# Mutational analysis of a minibinder against a mycobacterial iron ABC transporter substrate-binding protein

The target was the substrate-binding protein of an iron ABC transporter from Mycobacterium, possibly represented by a single domain. The binder was a 64-residue helical miniprotein.

Target sequence: MFAADRMRSLIEAVDQKFAAVAQRHPRWRGKKALLLQGRLWQGNVVATLAGWRTDFLNDMGLVIADSIKPFAVDQRGVIPRDHIKAVLDAADVLIWMTESPEDEKALLADPEIAASQATAQRRHIFTSKEQAGAIAFSSVLSYPVVAEQLPPQISQILGA

Starting binder sequence: SVDKLMEKIEENRKKVVDNYPGLLSGPYTDDEYDEILEKEVLGKSKSPEYKEVFYLLFPGFRRR

Predicted structure:
């Protein structure tokens, strides 16, 4: 099918983009990342568990922080209030799937997030709406945006 | 054409965040994200060609 050949070419291009990021950033290897929902849910932080939606982070050399594992219940990573600081502080980079500057402002205003070392050390990335959608509902066509835009933001935190 | 179908599918994918304000307010499992994609993107057309291209664009959505 002609569609299958075109898709195979696009998939290979996506794979090459993430591999190139990993090649440019060997010092990211093993650094801990979290992919987080951009709004609190009932006052709690929500983390994306390690799986196919976080694989692009592994493709860039990062690993998903172990700090969320105790909270993996029914395939959900709901981090309760009294564990927020410890969970965030165990990661080297925190990627919040925010949709607006208002989402960022609300997260930074939260007392537990504000008090974290992650906040003091400015280890947060707050996505645009386009980035959030491209990650949460990722496709062969959305991943190039992620591979182009996210690495400079990660580099600001982790260095070259 | 395939390019037109890809553009339409990606346009519908971009609209999902608009149709689900605060898609980030509840804990979503992979299955729940896939249900949203099925409803809001796959479900926008009955065309067999549209559906074929959708499943090619979202390989991570399908684990078969």
């Amino acid at each position: 099918m002609f569609a299958a050949d075109r898709m195979r070419s696009l998939i290979e291009a996506v794979d090459q983009k993430f591999a190139a990021v990993a090649q440019r950033h060997p010092r990211w290897r093993g650094k801990k990342a979290l992919l987080l929902q951009g709004r609190l849910w009932q006052g709690n932080v929500v983390a994306t568990l390690a799986g196919w939606r976080t694989d692009f982070l592994n493709d860039m050399g990062l690993v998903i922080a172990d700090s969320i594992k105790p909270f993996a219940v029914d395939q959900r990573g709901v981090i309760p209030r009294d564990h927020i600081k410890a969970v965030l502080d165990a990661a080297d980079v925190l990627i919040w799937m925010t949709e607006s500057p208002e989402d960022e402002k609300a997260l930074l205003a939260d007392p537990e997030i504000a008090a974290s070392q992650a906040t003091a050390q400015r280890r947060h990335i707050f996505t645009s709406k386009e980035q959030a959608g491209a990650i949460a509902f990722s496709s062969v066509l959305s991943y190039p945006v992620v591979a182009e835009q996210l690495p400079p933001q990660i580099s600001q935190i982790l260095g070259a | 054409s395939v390019d037109k179908l890809m553009e339409k599918i990606e346009e519908n994918r971009k609209k999902v965040v608009d149709n689900y304000p605060g898609l980030l307010s509840g804990p979503y499992t992979d299955d729940e994200y896939d249900e949203i994609l099925e409803k809001e993107v796959l479900g926008k057309s009955k065309s067999p060609e549209y559906k074929e291209v959708f499943y090619l664009l979202f390989p991570g959505f399908r684990r078969r």

The site spanned the target's N-terminal helix, the helix and loop from Lys129 to Leu141, and a neighbouring surface bearing Trp52, Arg53, Arg76 and Glu99. All structures were predicted, and every effect on binding described here was computed rather than measured.

Each variant was built from, and compared with, the working design (the best so far). Mutations, which always refer to the binder, were carried forward only where stated.

## 1. Ser25Phe

Ser25, in the loop after the binder's first helix, grazed target Gln37, Arg39 and Trp41. With phenylalanine there, the modelled interaction was essentially unchanged. The ring lay against target Gly38, Arg39 and Met97 to Glu99, but polar contacts elsewhere disappeared, possibly offsetting the added packing.

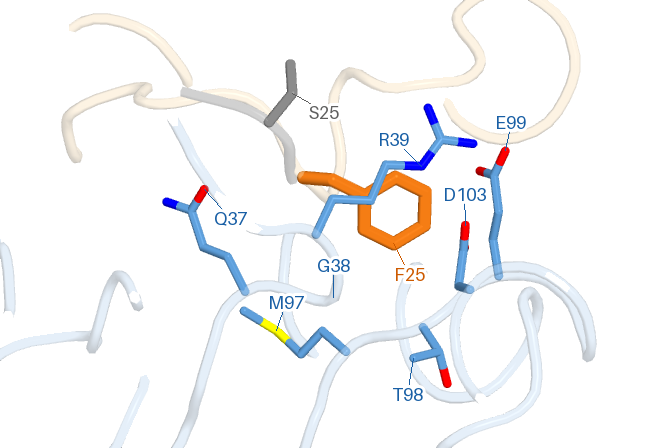
Ser25Phe near target Gly38, Arg39, Met97 and Glu99, with the old side chain gray, the new one orange and target residues blue. Each close-up shows one of several predicted models, with close polar atoms joined by dashes; the text goes by what most predictions agree on, which may be fewer bonds.

## 2. Leu56Tyr

Leu56, in the binder's third helix, rested against target Ala3 and Met7. Tyrosine made the modelled interaction stronger, and this variant became the working design. The ring also reached target Ala4, while binder Val2 and Leu5 met target Phe2. The larger side chain probably covered the target's nonpolar N-terminal surface more fully.

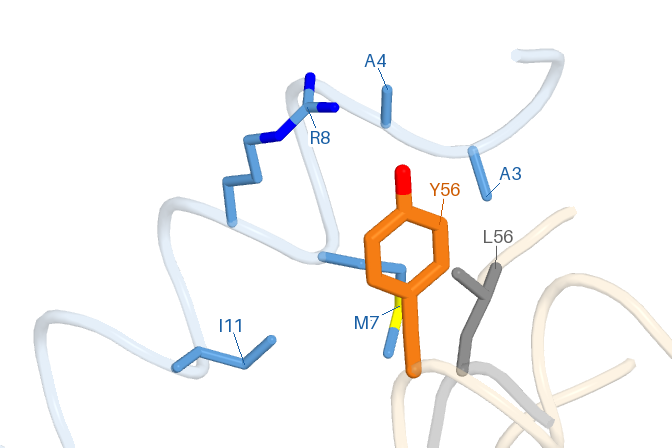
Leu56Tyr beside target Ala3, Ala4, Met7 and Arg8.

## 3. Glu10Met + Thr29Ala + Glu52Phe + Phe58Asn

Binder Glu10 touched target Leu141, Thr29 touched Gln75, and Phe58 lay against Ser138 and Ser139. Binder Glu52 hydrogen-bonded to the backbone of target Phe2 and Ala3.

The modelled interface deteriorated sharply. Met10 still reached target Leu141, but Phe52 traded the hydrogen bonds for packing, and Ala29 and Asn58 made only glancing contact. No single loss could be blamed.

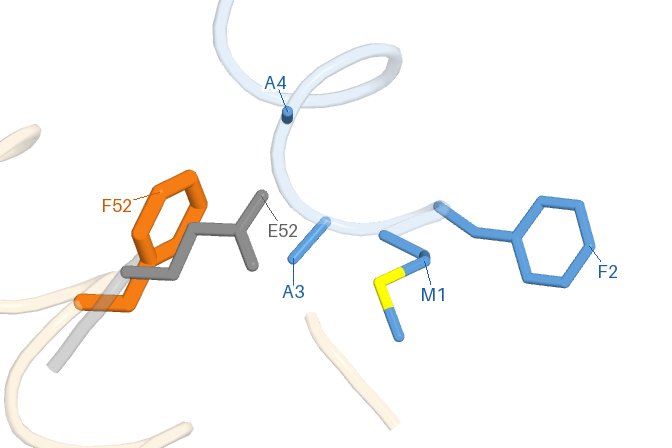
Glu52Phe beside target Met1, Phe2, Ala3 and Ala4.

## 4. Val2Thr + Pro21His + Gly22Arg + Val53Thr

Binder Val2 contacted target Phe2, Ala3, Arg6 and Met7, and Val53 also met Met7. In the binder's loop, Pro21 brushed target Glu99 and the Gly22 backbone hydrogen-bonded to it.

The modelled interaction became weaker. Thr2 retained only target Ala3, Thr53 scarcely reached Met7, and both loop residues disengaged. Threonine resembles valine in shape, but its hydroxyl may have suited this nonpolar patch poorly.

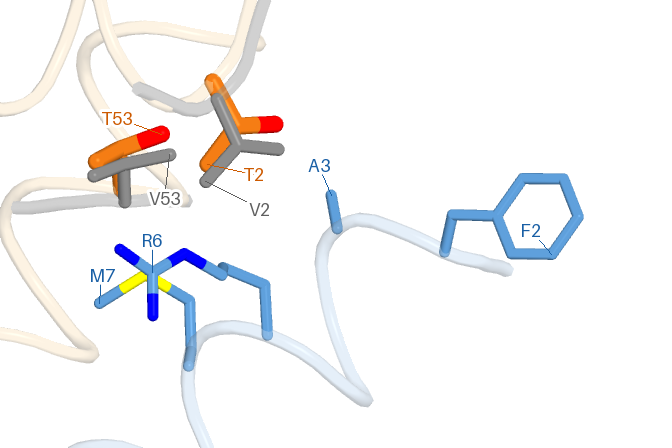
Val2Thr + Val53Thr near target Phe2, Ala3, Arg6 and Met7.

## 5. Glu10Asp + Pro27Ala + Glu52Asp + Tyr56Phe

Binder Glu10 touched target Leu141, while Pro27 lay against Trp41 and Val46 and bonded through its backbone to Arg76. Binder Glu52 and Tyr56 engaged the target's N-terminal residues.

These trims left the modelled interaction much weaker. Asp10 kept its contact, Ala27 and Asp52 lost theirs, and Phe56 moved from target Ala3 and Ala4 toward Ile11, still touching Met7. Small losses of reach may have accumulated.

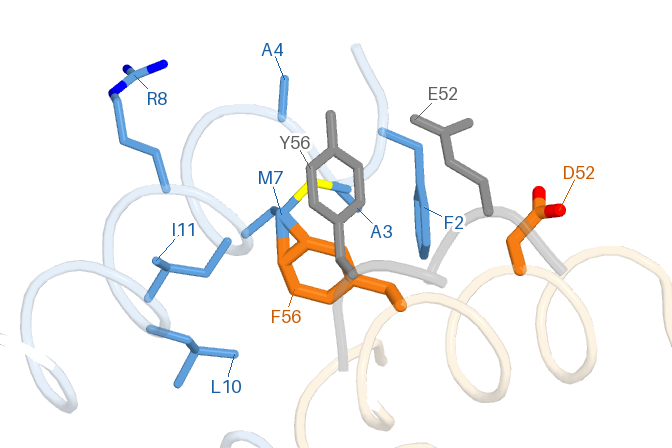
Tyr56Phe + Glu52Asp near target Phe2, Ala3, Ala4, Met7 and Ile11.

## 6. Leu24Pro + Pro27Asp + Asp31Glu + Leu37Met

Binder Leu24 contacted target Glu99, Ala132, Gly133 and Phe137, and Pro27 met Trp41, Val46 and Arg76. In the second helix, Asp31 hydrogen-bonded to target Gln75 and Leu37 touched Phe137.

The modelled interface held about level. Met37 preserved its packing, while the other mutated positions lost contacts. New hydrogen bonds from binder Tyr28 to target Arg76 and Ala136 may have compensated.

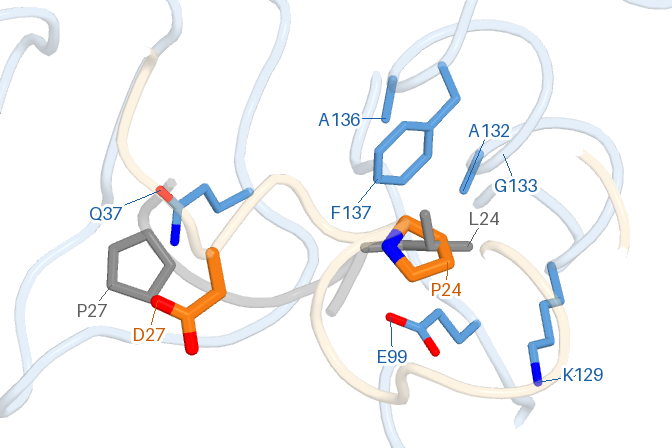
Leu24Pro + Pro27Asp near target Gln37, Glu99, Ala132 and Phe137.

## 7. Asp31Ser + Tyr56Met + Phe58Asn + Arg63Phe

Binder Asp31 bonded to target Gln75, Tyr56 covered Ala3, Ala4 and Met7, Phe58 met Ser138 and Ser139, and Arg63 lay against Trp52.

A large deterioration of the modelled interface followed. Met56 kept the same neighbours, but Ser31 and Phe63 disengaged and Asn58 hardly reached the target serines. Phe58Asn was shared with variant 3, making it a suspect, though not an isolated cause.

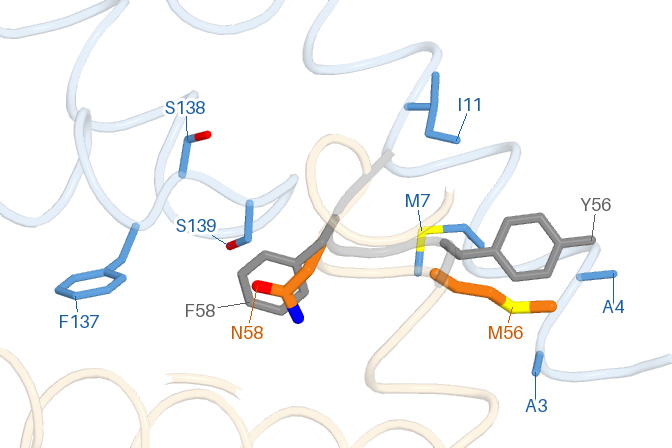
Tyr56Met + Phe58Asn near target Ala3, Ala4, Met7, Ser138 and Ser139.

## 8. Asp30Ser + Glu52Asp

Binder Asp30, in the second helix, formed a hydrogen bond with target Trp52 and a salt bridge with Arg53. Binder Glu52 bonded to the target's N-terminal backbone.

The modelled interaction stayed about as strong. Ser30 made only a backbone hydrogen bond to target Arg53, and Asp52 had no lasting partner. The original bonds may have contributed little, or gains elsewhere, including binder Glu10 bonding to target Ser139, balanced them.

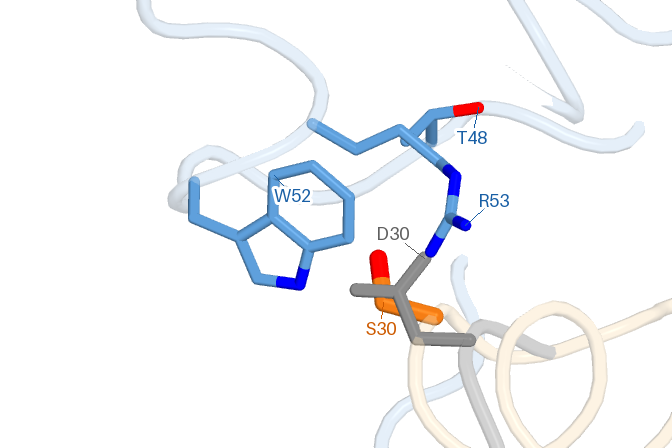
Asp30Ser beside target Thr48, Trp52 and Arg53.

## 9. Asp3Gln + Leu24Asn + Thr29Ser + Leu57Thr

Binder Asp3 formed a salt bridge with target Arg6, Leu24 lay among Glu99, Ala132, Gly133 and Phe137, and Thr29 touched Gln75. Binder Leu57 contacted target Met7, Val140 and Leu141.

The modelled interface improved, and all four mutations entered the working design. Asn24 gave up target Phe137 but added a side-chain hydrogen bond to Glu99. Gln3 hydrogen-bonded to target Arg6, Ser29 still touched Gln75, and Thr57 kept the backbone bond to Val140. Binder Tyr56 also gained a hydrogen bond to target Arg8. An amide beside a carboxylate plausibly helped, but the credit could not be divided.

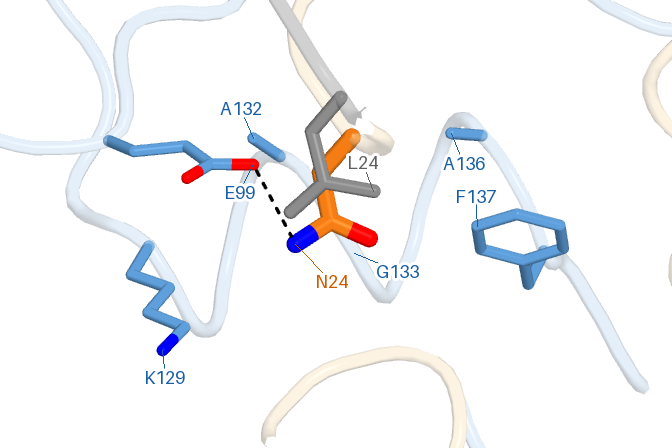
Leu24Asn among target Glu99, Ala132, Gly133 and Phe137.

## 10. Asn24Val + Tyr33Arg

Binder Asn24 hydrogen-bonded to target Glu99, and Tyr33, in the second helix, lay against Arg53, Ala136 and Phe137. Replacing both made the modelled interaction weaker. Val24 lacked the side-chain bond, Arg33 retained only target Phe137, and binder Arg13 lost its bonds to the target backbone. A positive charge near target Arg53 may also have been unfavorable.

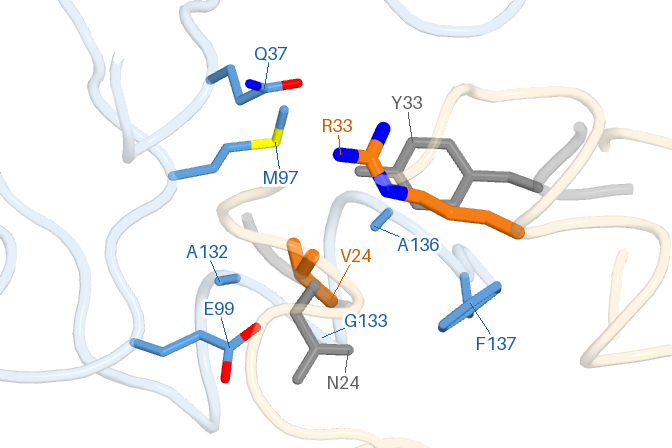
Asn24Val + Tyr33Arg near target Glu99, Ala132, Ala136 and Phe137.

## 11. Pro21Phe + Asn24His + Val53Ala + Arg63Val

Binder Pro21 skimmed target Glu99, Asn24 bonded to it, Val53 touched Met7, and Arg63 touched Trp52.

The modelled interface deteriorated, and the binder shifted. Phe21 settled against target Glu99, Ala132, Ala136 and Phe137, while the other mutated residues lost contact. The ring may have displaced position 24 without making up for the losses.

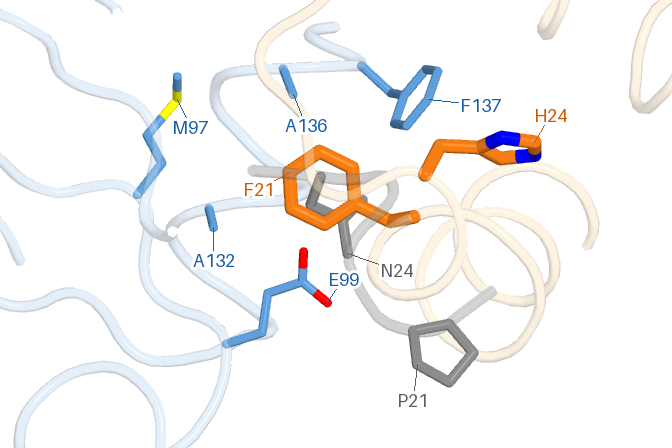
Asn24His + Pro21Phe near target Glu99, Ala132, Ala136 and Phe137, with the old binder laid onto the new pose.

## 12. Gly26Ser + Asp30Asn

Binder Gly26 lightly touched target Gln37, and Asp30 sat against Trp52 while pairing with Arg53. The variant's modelled interaction was weaker. Asn30 replaced the salt bridge with a hydrogen bond, and binder Ser25 lost its backbone bond to target Gly38. Because variant 8 had tolerated a neutral residue at position 30, reduced loop freedom without glycine was a plausible contributor.

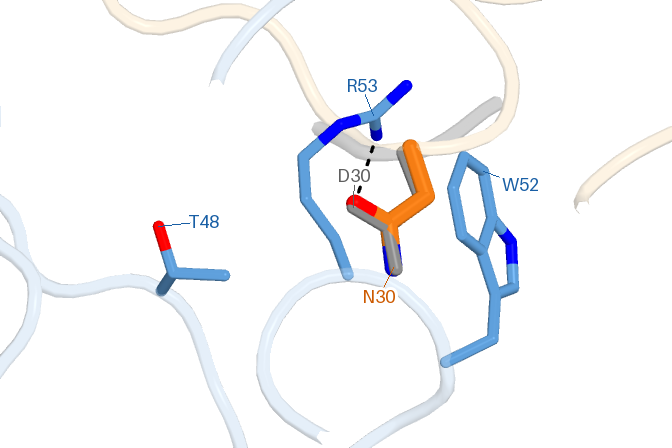
Asp30Asn beside target Thr48, Trp52 and Arg53.

## 13. Phe58Ser

Phe58, just after the binder's third helix, lay against target Ser138 and Ser139. With serine, the modelled interaction grew weaker. Position 58 lost contact, and binder Tyr56 no longer bonded to target Arg8. Consistent with both asparagine variants, the ring probably supplied bulk that a small polar side chain could not.

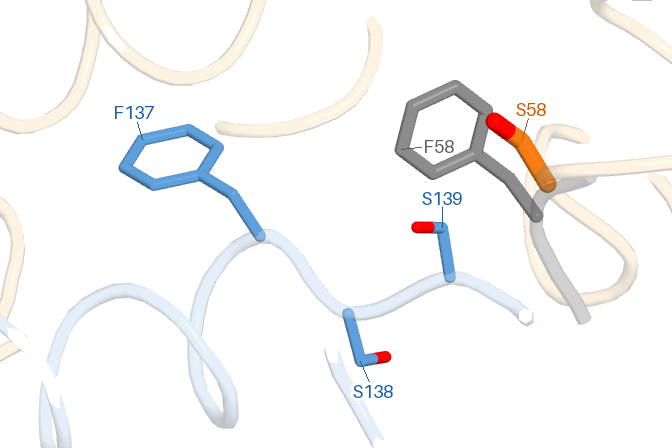
Phe58Ser near target Phe137, Ser138 and Ser139.

## 14. Glu10Val + Pro59Leu

Binder Glu10, in the first helix, touched target Leu141, and Pro59, at the start of the fourth, touched Trp52. The modelled interface deteriorated markedly. Val10 still met target Leu141, but Leu59 disengaged and binder Phe61 came against target Ile11 and Val14. Removing proline may have rearranged the last helix, although either mutation could have been responsible.

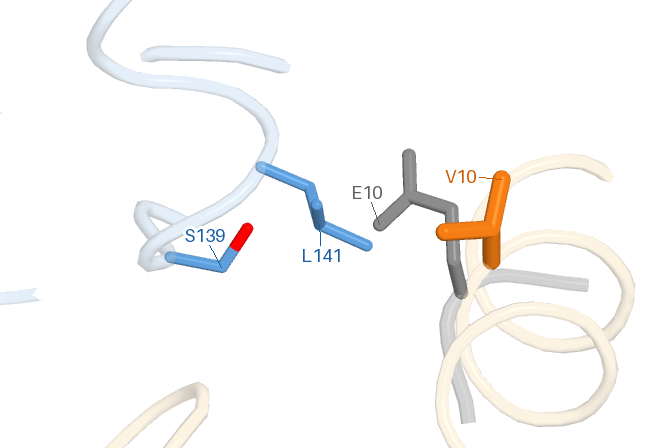
Glu10Val beside target Ser139 and Leu141.

## 15. Glu10Ala

Binder Glu10 lay against target Leu141 and, in some models, hydrogen-bonded to Ser139. Alanine alone made the modelled interaction weaker, and it scarcely reached target Leu141. Methionine, aspartate and valine had preserved that contact in variants that also fared poorly, so glutamate's combination of length and a polar tip may have mattered.

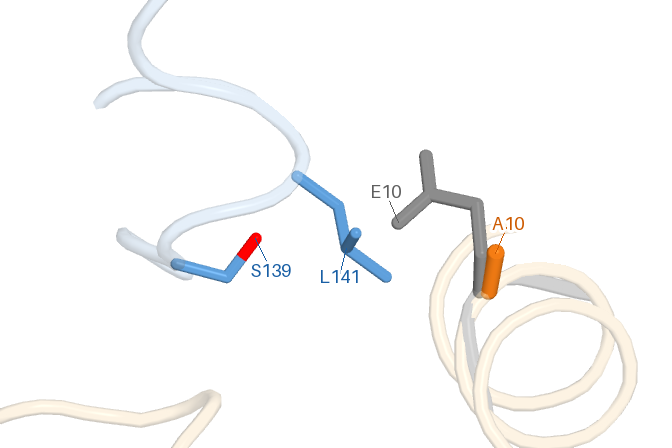
Glu10Ala beside target Ser139 and Leu141.

## 16. Asp18Ile + Asn24Ser + Glu52Asp + Tyr56Asn

Binder Asp18 bonded through its backbone to target Lys129, Asn24 bonded to Glu99, and Glu52 touched Ala3. Binder Tyr56 lay against target Ala4 and Met7 and bonded to Arg8.

The modelled interaction became far weaker. Ser24 preserved the bonds to target Glu99 and Asp52 engaged the N-terminus, but Ile18 only grazed Lys129 and Asn56 retained just Met7. Losing the tyrosine was a likely, though unproven, cause.

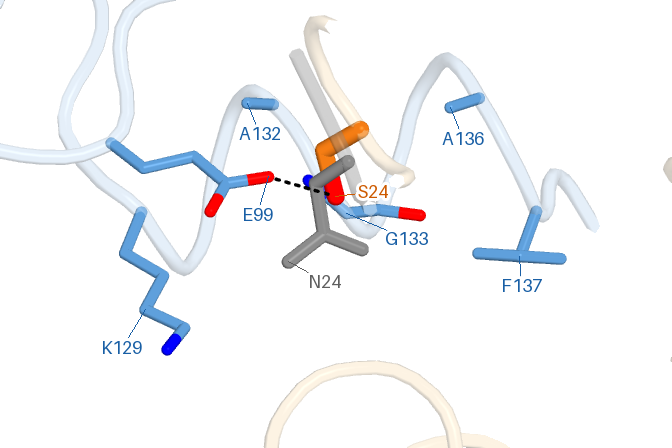
Asn24Ser among target Glu99, Ala132, Gly133 and Phe137.

## 17. Val53Trp + Tyr56Glu

Both binder residues, a helical turn apart, touched target Met7, and Tyr56 also reached Ala4 and Arg8. The modelled interface deteriorated severely, and no reliable binding arrangement emerged, so new contacts could not be assigned. Tryptophan may have crowded the patch, or glutamate may have placed a charge against nonpolar surface.

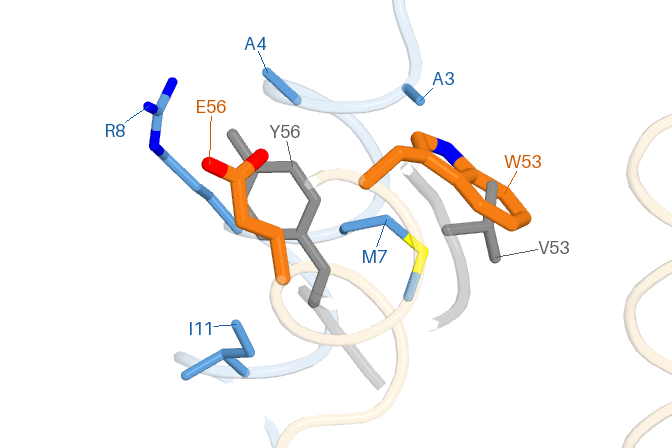
Tyr56Glu + Val53Trp near target Ala4, Met7 and Arg8, with the variant laid onto the earlier design's pose.

## 18. Val16Ile + Tyr20Met + Asp30Asn + Asp34Arg

Binder Val16 touched target Phe137 and Tyr20 brushed Glu99. Binder Asp30 and Asp34 each lay against target Trp52 and formed a salt bridge with Arg53.

The modelled interaction showed little net change. Ile16 kept its contact and Met20 had none. Both salt bridges vanished, but Asn30 hydrogen-bonded to target Leu49 and Trp52, and Arg34 stayed against Trp52. Charge pairing here appeared replaceable.

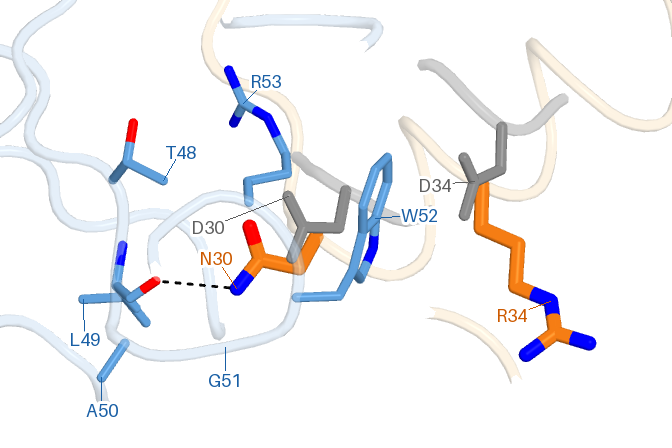
Asp30Asn + Asp34Arg near target Leu49, Trp52 and Arg53.

## 19. Gln3Asp + Glu32Val

Binder Gln3 hydrogen-bonded to target Arg6, and Glu32, in the second helix, formed a salt bridge with Arg76. The modelled interaction became stronger, and both mutations were kept. Asp3 restored the original salt bridge to target Arg6, whereas Val32 made no lasting contact. Binder Val17 and Pro27 gained packing against target Phe137 and Thr48, respectively. The restored charge pair may have helped, but neither mutation was tested alone.

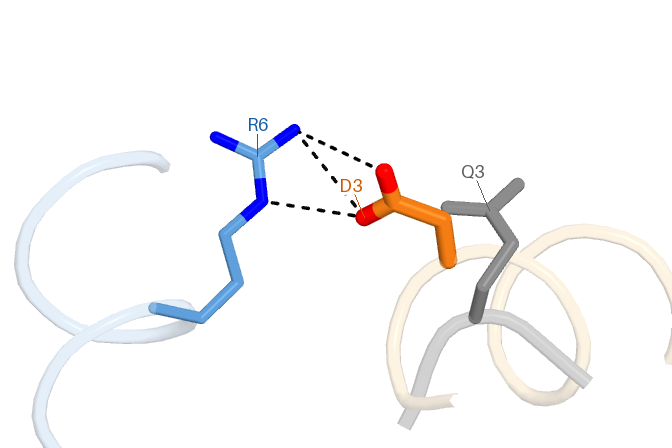
Gln3Asp beside target Arg6.

## Final design and target preferences

Variant 19 was the best overall. It differed from the start by Leu24Asn + Thr29Ser + Glu32Val + Leu56Tyr + Leu57Thr, and its confidently modelled interface was greatly improved.

Final binder sequence: SVDKLMEKIEENRKKVVDNYPGLNSGPYSDDVYDEILEKEVLGKSKSPEYKEVFYYTFPGFRRR

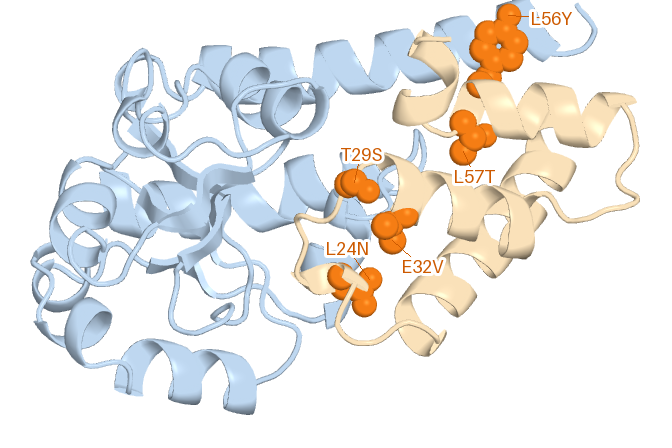
The final complex, with the target pale blue, the binder pale orange and side chains that differ from the start shown as orange spheres.

The predictions favored nonpolar cover of the target's N-terminal helix around Met7, supplied by binder Val2, Met6, Val53 and Tyr56. Single mutations supported tyrosine over leucine at binder position 56, a bulky ring at 58 beside target Ser139, and glutamate over alanine at 10 beside Leu141.

Binder Val16, Val17, Leu23, Tyr33, Ile36 and Leu37 surrounded target Phe137, while Arg13 bonded to the nearby target backbone. With less certainty, the predictions favored a small hydrogen-bonding residue at binder position 24 facing target Glu99, and an acid at 3 facing Arg6. Salt bridges to target Arg53 and Arg76 appeared dispensable, and extra bulk at binder position 25 brought no predicted gain.

The predictions argued against shrinking binder residues 10 or 58 and, from combined mutations only, against replacing Tyr33, Tyr56 or Pro59 or placing polar or oversized side chains at positions facing target Met7.